Target sequence, a monooxygenase from Alphaproteobacteria: MSGFYVLAVPEFASLIDAAIKSGASKVHPRRGYYQLVEFDSEIEIWRRDTHMNEAVWYGCLTGGLDGKIAHFDADRLKLVATNEPILGAASA

Starting binder sequence, a 67-residue minibinder: SDKEEIKKIFKKILDELIKYVKEGGSKYLVRYLLEHAKINLEKAGLGDADKEIQEKIKEIERLLKEN

This is the structural model for those sequences.
């Protein structure tokens, strides 16, 4: 399972919606501080789909990640699943 | 390495938080984001390992106290 944890604050509600549009495989209900957003092999989310300003946008990974960051800049976030052997999982 | 890439991204995250609070952004949101950034850096084994990250965290904490 790969996914990232979105802080359950109002400013990130649009990030959840954008993740669904971008092909998230499952969005979990809030557990404590976070909502887990799962993806299969990869997910690519564009900031323009979130309507978030750049400063808030960069906060989207502060909740954590079970996966690898393939790309993250002011315009888009690309995450990929890690199916690598034990060493890859330990590195993440 | 993955750790170096995570450090680079978190330095950018912290830089954007500094900018946001200086521009009058929500201190509540910045405090929350910083708290969880610190937790996740520690889980990644990067808590006290990078001086630049620690300096940026201290700067945000200073800015949050100003008012």
């Amino acid at each position: 399972m790969s996914g990232f944890y979105v802080l359950a604050v109002p400013e990130f509600a649009s990030l959840i919606d954008a993740a669904i549009k971008s092909g998230a495989s499952k969005v979990h209900p809030r557990r404590g501080y976070y909502q887990l957003v799962e993806f299969d092999s990869e997910i690519e989310i564009w900031r323009r789909d979130t309507h978030m300003n750049e400063a808030v946008w960069y906060g989207c990974l502060t909740g954590g990640l079970d996966g690898k960051i393939a790309h993250f800049d002011a315009d888009r976030l690309k995450l990929v699943a890690t199916n690598e052997p034990i060493l890859g999982a330990a590195s993440a | 390495s993955d750790k170096e890439e995570i450090k680079k991204i978190f330095k950018k995250i912290l830089d954007e938080l500094i900018k946001y609070v200086k521009e009058g952004g929500s201190k509540y949101l910045v405090r929350y984001l910083l708290e969880h950034a610190k937790i996740n850096l520690e889980k990644a084994g990067l808590g006290d390992a990078d001086k630049e990250i620690q300096e940026k965290i201290k700067e945000i904490e200073r800015l949050l106290k100003e008012n």

The site is a largely nonpolar surface, and the binder lays two helices across it. On the binder's first helix, Ile9 sits against target Ile69 and Phe72, while Lys12, Ile13 and Glu16 gather around target Tyr58. Binder Glu16 also lies near the like charge of target Glu54, and binder Tyr20 covers target Ala55 and Val56.

Along the binder's second helix, Leu29 meets target Glu11 and Val56, Tyr32 meets target Val9, Leu33 meets target Phe12 and Thr62, and His36 meets target Leu7 and Tyr33. Binder Ala37 rests on target Thr62, and binder Asn40 hydrogen-bonds to the backbone of target Thr62 and Gly63.

All structures and binding outcomes here are computed rather than measured, so they may be mistaken. Each candidate is made from the best design so far, called the baseline, and compared with it.

The first candidate swaps binder Ile9 to Tyr and Asn40 to Ser, and the model finds it much less likely to bind. It has no reliable predicted placement, so only the old contacts offer clues. Tyrosine may be too bulky beside target Ile69 and Phe72, and serine may be too short to reach the target backbone as asparagine does. Either swap could be responsible.

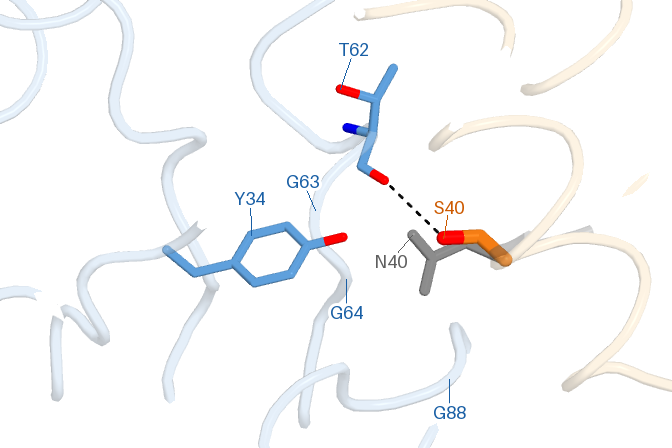
Binder Asn40 to Ser, with the old side chain in gray, the new one in orange, and target residues including Thr62, Gly63 and Gly64 in blue. The close-ups each come from a single predicted structure, whose polar contacts are dashed; the text goes by what most predictions agree on, which may be fewer bonds.

Changing binder Tyr28 to Arg, on the second helix, makes the design more likely to bind, by the model. The tyrosine has no consistent partner on the target, whereas the arginine forms a salt bridge with target Glu11. With no other swap involved, that new pairing of opposite charges is the probable reason. Arg28 joins the baseline.

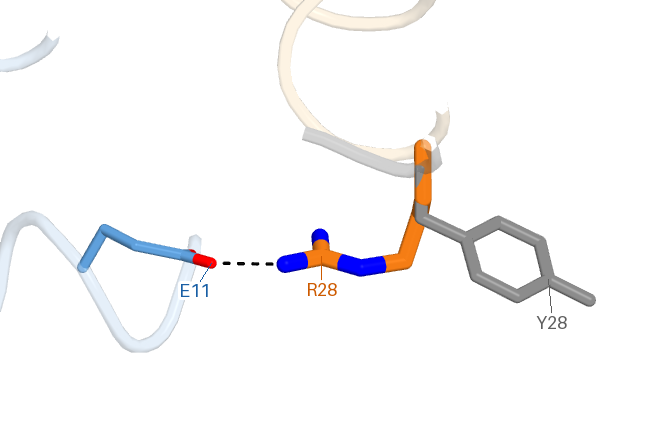
Binder Tyr28 to Arg beside target Glu11.

Next come binder Glu16 to Asp and Leu33 to Met, which leave binding far less likely in the prediction. The model cannot settle on a bound arrangement. Aspartate keeps the negative charge but offers less chain to lay against target Tyr58, while methionine puts a more flexible side chain where leucine meets target Phe12. Both swaps look conservative, and their effects cannot be separated.

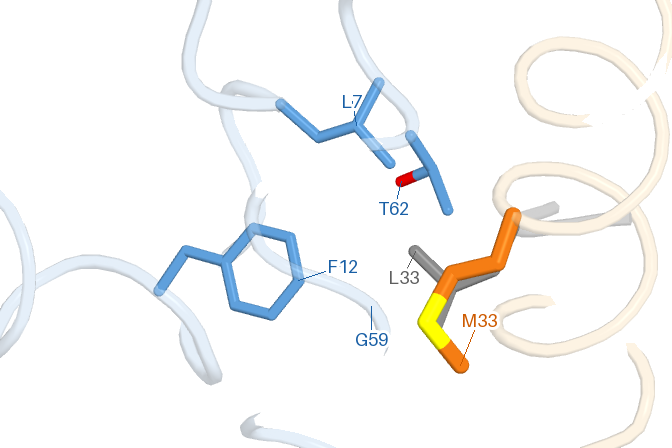
Binder Leu33 to Met among target Leu7, Phe12, Gly59 and Thr62.

With binder Leu33 to Gln and His36 to Ser, the model rates the design less likely to bind. Position 33 trades target Phe12 for target Leu7. The serine gives up histidine's contacts with target Leu7 and Tyr33, but hydrogen-bonds to target Tyr34 and the backbone of target Thr62 and Gly63. Binder Tyr32 also picks up target Tyr33. The new hydrogen bonds apparently do not repay the lost packing, perhaps because polar groups must shed water to make them.

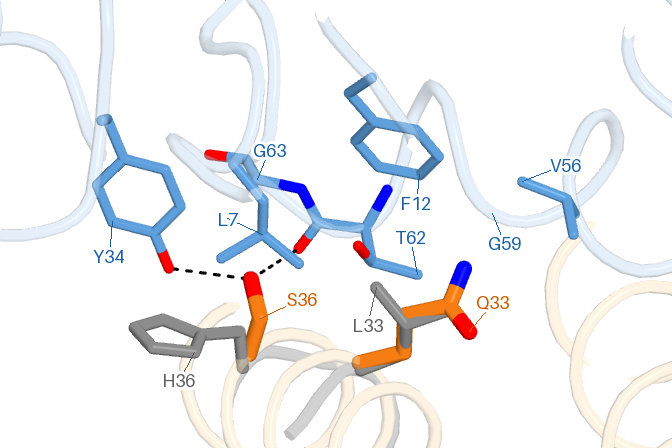
Binder His36 to Ser and Leu33 to Gln, with target residues including Leu7, Phe12, Tyr34 and Thr62.

A candidate combining binder Lys12 to Ala and Leu33 to Glu is predicted to be much less likely to bind. No dependable complex emerges. Alanine removes most of the chain that lies on target Tyr58, and glutamate would bring a charge up to the nonpolar ring of target Phe12. Either could be costly.

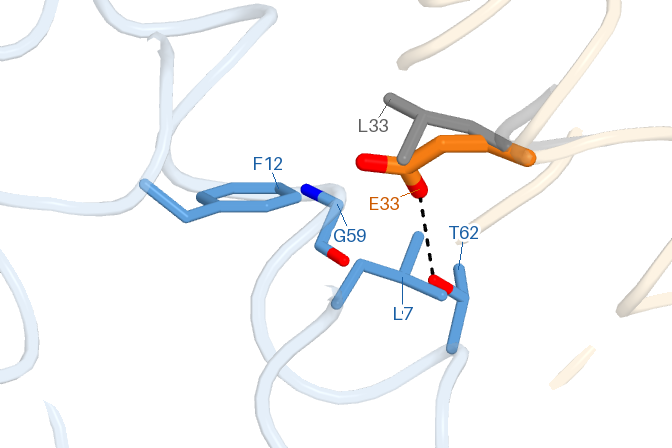
Binder Leu33 to Glu near target Leu7, Phe12, Gly59 and Thr62.

Swapping binder Glu16 to Tyr and His36 to Tyr makes binding far less likely, according to the model. Where this binder would sit is uncertain. The original residues already lie against aromatic rings, target Tyr58 and Tyr33 respectively, so larger side chains might crowd one or both spots.

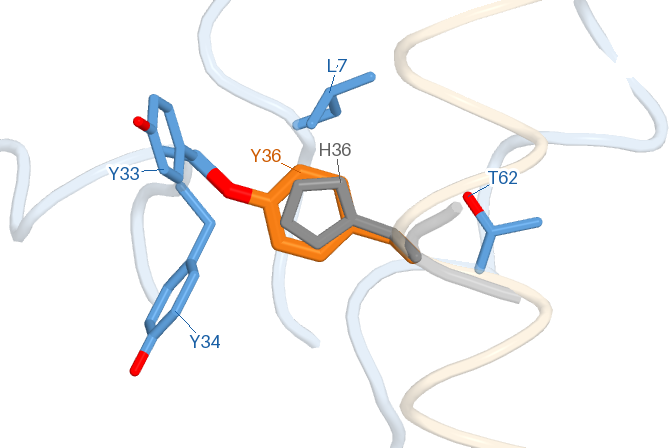
Binder His36 to Tyr with target Leu7, Tyr33, Tyr34 and Thr62.

Two swaps on the binder's second helix, Leu29 to His and His36 to Ile, give a design the model considers much less likely to bind. It cannot be placed with confidence. In the baseline, Leu29 nestles among target Val9, Glu11 and Val56, where a flat, polar histidine may fit poorly. Isoleucine may likewise be a poor substitute for the ring that meets target Leu7 and Tyr33.

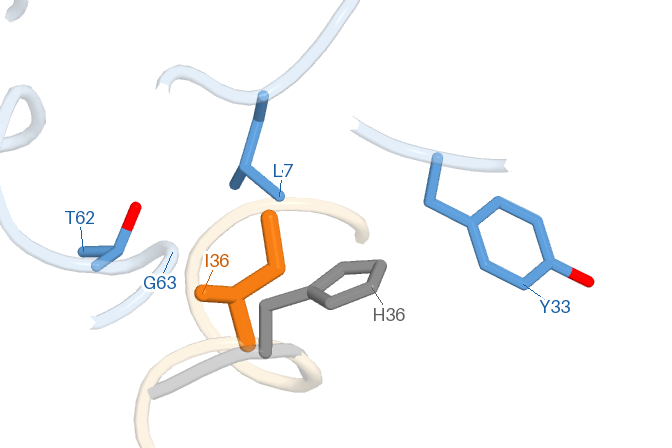
Binder His36 to Ile, laid onto the earlier design's pose, with target Leu7, Tyr33, Thr62 and Gly63.

Binder Leu29 to Ile, made alone, also comes out far less likely to bind in the model, with no trustworthy bound structure. The two residues have the same atoms and similar greasiness, but isoleucine branches closer to the backbone. This suggests that the spot among target Val9, Glu11 and Val56 depends on leucine's shape, which would fit the histidine result too.

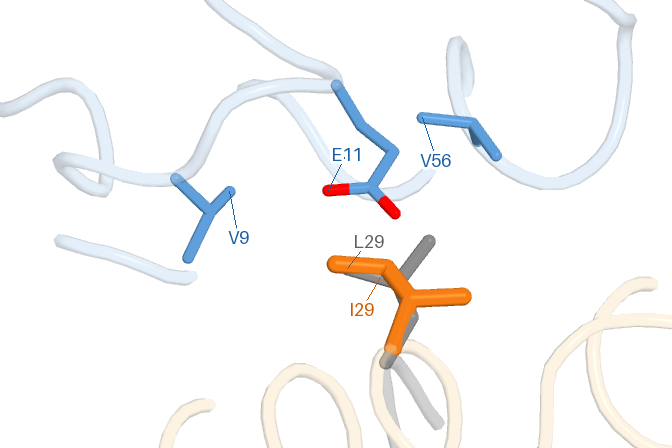
Binder Leu29 to Ile among target Val9, Glu11 and Val56.

On the binder's first helix, Ile6 to Leu with Glu16 to Arg is modelled as less likely to bind. Position 6 touches target Ile86 and Leu87 both before and after. Arginine stays on target Tyr58 and replaces the like-charge pairing with a salt bridge to target Glu54. That looks like a gain, so the contacts do not explain the decline.

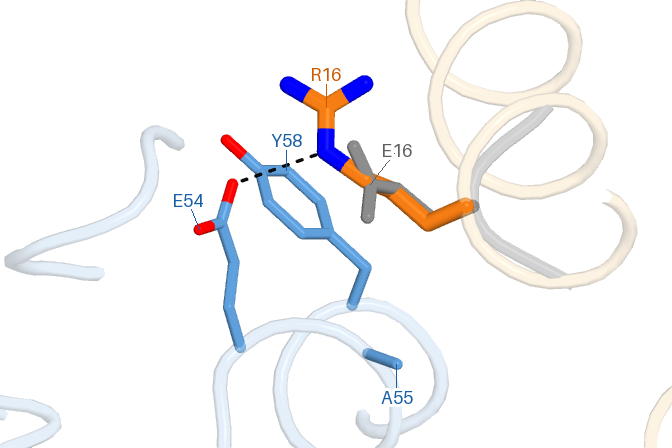
Binder Glu16 to Arg beside target Glu54, Ala55 and Tyr58.

When the only swap is binder Glu16 to Leu, the model judges binding much less likely. Leucine removes the charge and lies against target Glu54, Ala55 and Tyr58. Contacts also shift on the other helix: binder Leu33 gains target Gly59 and Thr62, while binder Tyr32 loses target Leu7 and binder Ala37 loses target Thr62. A change in how the binder sits may be the cost, though it does not clearly account for so large a drop.

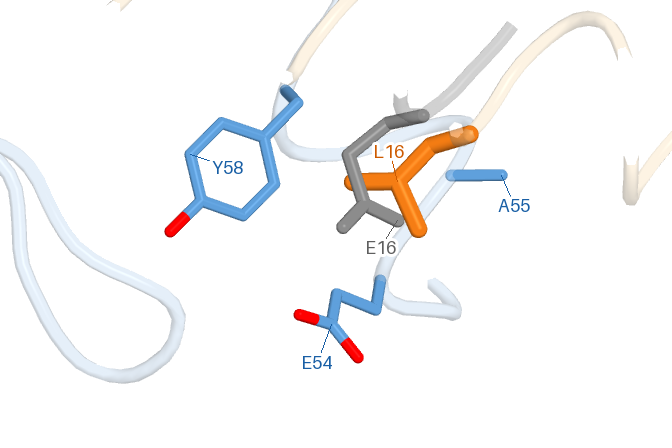
Binder Glu16 to Leu beside target Glu54, Ala55 and Tyr58.

Pairing binder Ile6 to Leu with Tyr20 to Asp leaves the design far less likely to bind, by the model. Position 6 again keeps its partners. Tyrosine covers target Ala55 and Val56, but the short aspartate reaches only the alanine. Elsewhere, binder Leu33 gains target Gly59 and binder Ala37 loses target Thr62. Putting a charge on a nonpolar patch is a plausible penalty, although the aspartate is not tested alone.

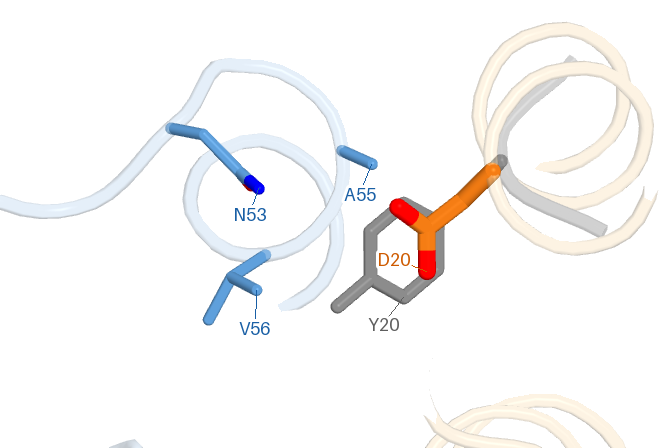
Binder Tyr20 to Asp with target Asn53, Ala55 and Val56.

Binder Asp2 to Ser and Arg28 to Ala together make predicted binding much less likely. Each removes a salt bridge, the first to target Lys68 and the second to target Glu11, and neither replacement finds a lasting partner. A new hydrogen bond from binder His36 to target Tyr34 seems too little to offset losing both charge pairs.

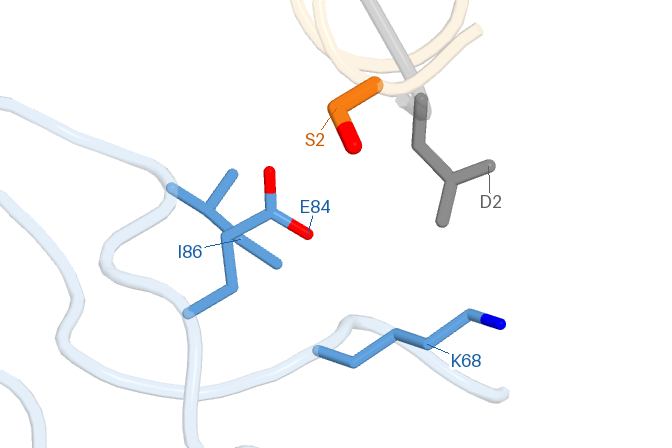
Binder Asp2 to Ser near target Lys68, Glu84 and Ile86.

Another candidate takes binder Asp2 to Tyr and Leu17 to Phe, and the model finds it much more likely to bind. Tyrosine gives up the salt bridge but lies against target Lys68 and hydrogen-bonds to the backbone of target Ile69. Phenylalanine reaches target Gly59, whereas leucine makes no regular contact. Glycine has no side chain, so it can leave room for a ring to approach.

Binder Ile6 also gains target Ile69, while binder Tyr20 and Leu29 both let go of target Val56. The first helix appears better seated, though the credit cannot be divided between the swaps. Tyr2 and Phe17 join Arg28 in the baseline.

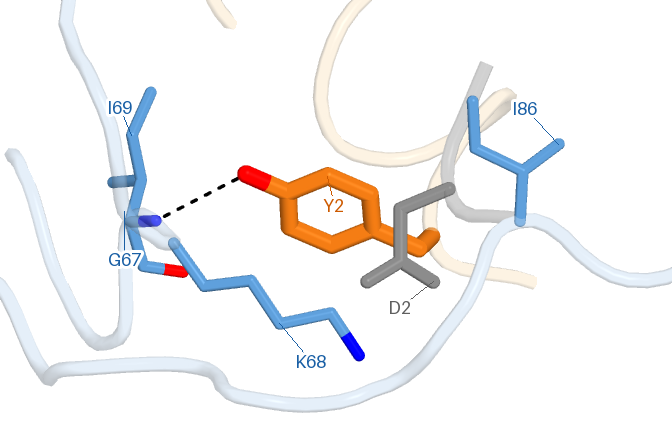
Binder Asp2 to Tyr with target Gly67, Lys68, Ile69 and Ile86.

Swapping binder Ile9 to Val makes the design less likely to bind in the model. Valine still touches target Ile69 and Phe72, with one carbon fewer. Binder Ile6 loses target Ile69, while binder Tyr2 adds a hydrogen bond to the backbone of target Gly67. The smaller side chain probably fills this nonpolar patch less completely.

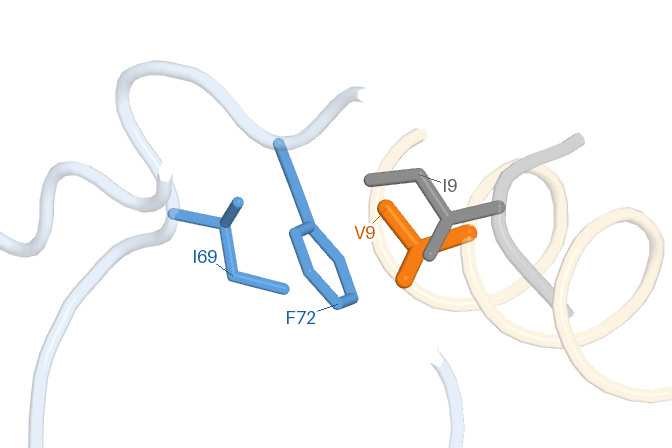
Binder Ile9 to Val against target Ile69 and Phe72.

With binder Glu4 to Asp and Asn40 to Gln, binding becomes more likely, by the model. Position 4 has no stable target contact in either form. At position 40, asparagine's hydrogen bond to the backbone of target Thr62 gives way to glutamine lying along target Thr62, Gly63 and Gly64. Target Thr62 also gains binder His36 and loses binder Ala37. Glutamine's longer reach is a plausible explanation, but a contribution from Asp4 cannot be excluded. Both swaps are carried forward.

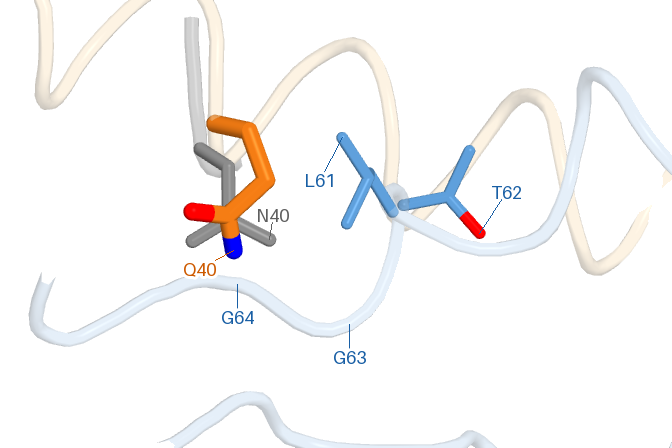
Binder Asn40 to Gln alongside target Leu61, Thr62, Gly63 and Gly64.

The combination of binder Tyr2 to Glu and Arg28 to Gly is computed to be less likely to bind. Glutamate touches target Lys68 and Ile86 but lacks tyrosine's hydrogen bond to target Ile69. Glycine loses the salt bridge to target Glu11 and tends to loosen helices. Binder Ile6 also parts from target Ile69, and binder Leu29 from target Val9, so the cost may be spread over both helices.

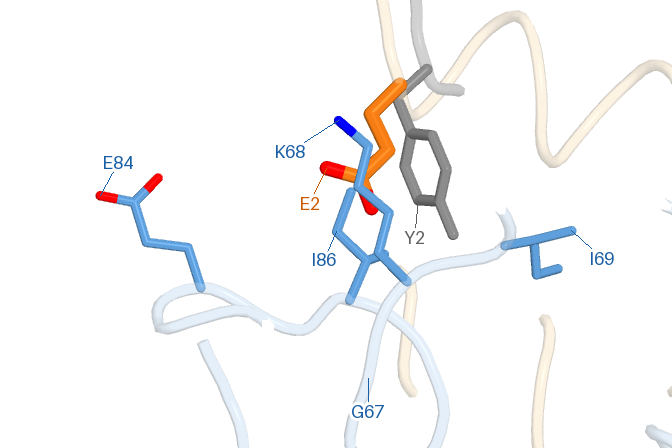
Binder Tyr2 to Glu with target residues including Lys68, Ile69 and Ile86.

After binder Glu16 to Val and Asp50 to Ser, the model sees the design as about equally likely to bind. Valine keeps target Tyr58, adds target Ala55 and removes the like charge near target Glu54. Position 50, in a binder loop, engages the target in neither form. Position 16 evidently can do without a charge, yet relieving the apparent repulsion brings no clear benefit here. The baseline stays.

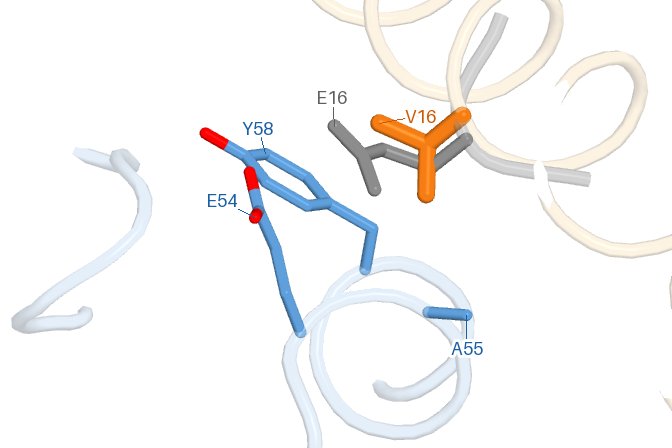
Binder Glu16 to Val beside target Glu54, Ala55 and Tyr58.

Changing binder Tyr2 to Thr and Lys12 to Met makes binding less likely in the prediction. Threonine loses tyrosine's hold on target Lys68 and Ile69 and only grazes target Ile86. Methionine just brushes target Tyr58 and Phe72, whereas lysine rests on the tyrosine ring. Binder Leu29 regains target Val56, but binder Ile6 loses target Ile69. Looser packing along the first helix is the likely cost.

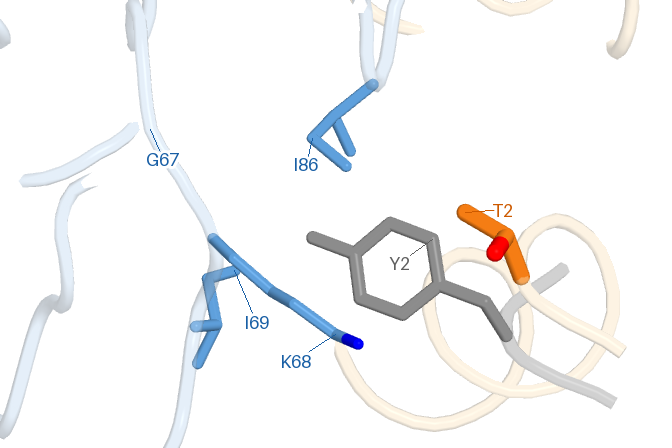
Binder Tyr2 to Thr near target Gly67, Lys68, Ile69 and Ile86.

Binder Ala49 to Leu, in a loop, and Lys65 to Ala, on the third helix, leave the modelled likelihood of binding essentially unchanged. Neither position has a persistent target contact before or after, which fits that result. Neither swap is kept.

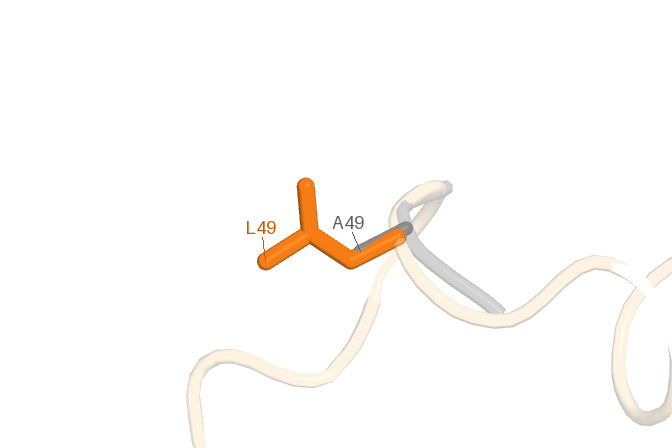
Binder Ala49 to Leu, with no target residue close enough to be drawn.

The best design overall therefore carries Asp2 to Tyr, Glu4 to Asp, Leu17 to Phe, Tyr28 to Arg and Asn40 to Gln. By the model, it is much more likely to bind than the starting design, and its interface is predicted with confidence.

Final binder sequence: SYKDEIKKIFKKILDEFIKYVKEGGSKRLVRYLLEHAKIQLEKAGLGDADKEIQEKIKEIERLLKEN

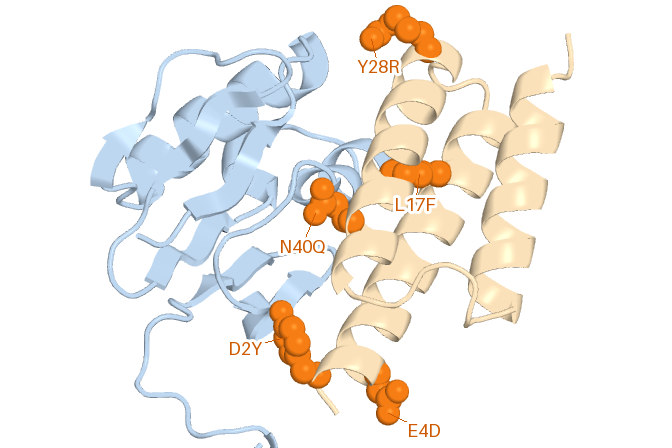
The whole final complex, with the target in pale blue, the binder in pale orange and the side chains that differ from the start as orange spheres.

For this target, the predictions favor two closely fitted helices with a largely nonpolar contact face. On the binder's first helix, that means isoleucines at 6, 9 and 13 across target Ile69, Phe72 and Tyr58, with Lys12 on target Tyr58 and Tyr20 on target Ala55. Two aromatic residues are favored as a pair: tyrosine at 2, reaching target Lys68 and the neighboring backbone, and phenylalanine at 17, over target Gly59.

On the binder's second helix, the predictions favor arginine at 28 opposite target Glu11, leucine at 29 by target Val9, and leucine at 33 on target Phe12. The rings of binder Tyr32 and His36 cover the area around target Leu7. Glutamine at 40, tested only with Asp4, extends the contact along target Thr62 to Gly64.

The clearest things to avoid, each predicted to hurt on its own, are valine at binder position 9, leucine at 16 and isoleucine at 29. Paired swaps also argue, less directly, against replacing binder Leu33 or His36, putting an acid at 20, or stripping away Tyr2 or Arg28. Binder Glu16 looks like an easy repair beside target Glu54, yet no candidate that changes it comes out ahead. The model favors preserving the shapes that already fit and adding contacts around them.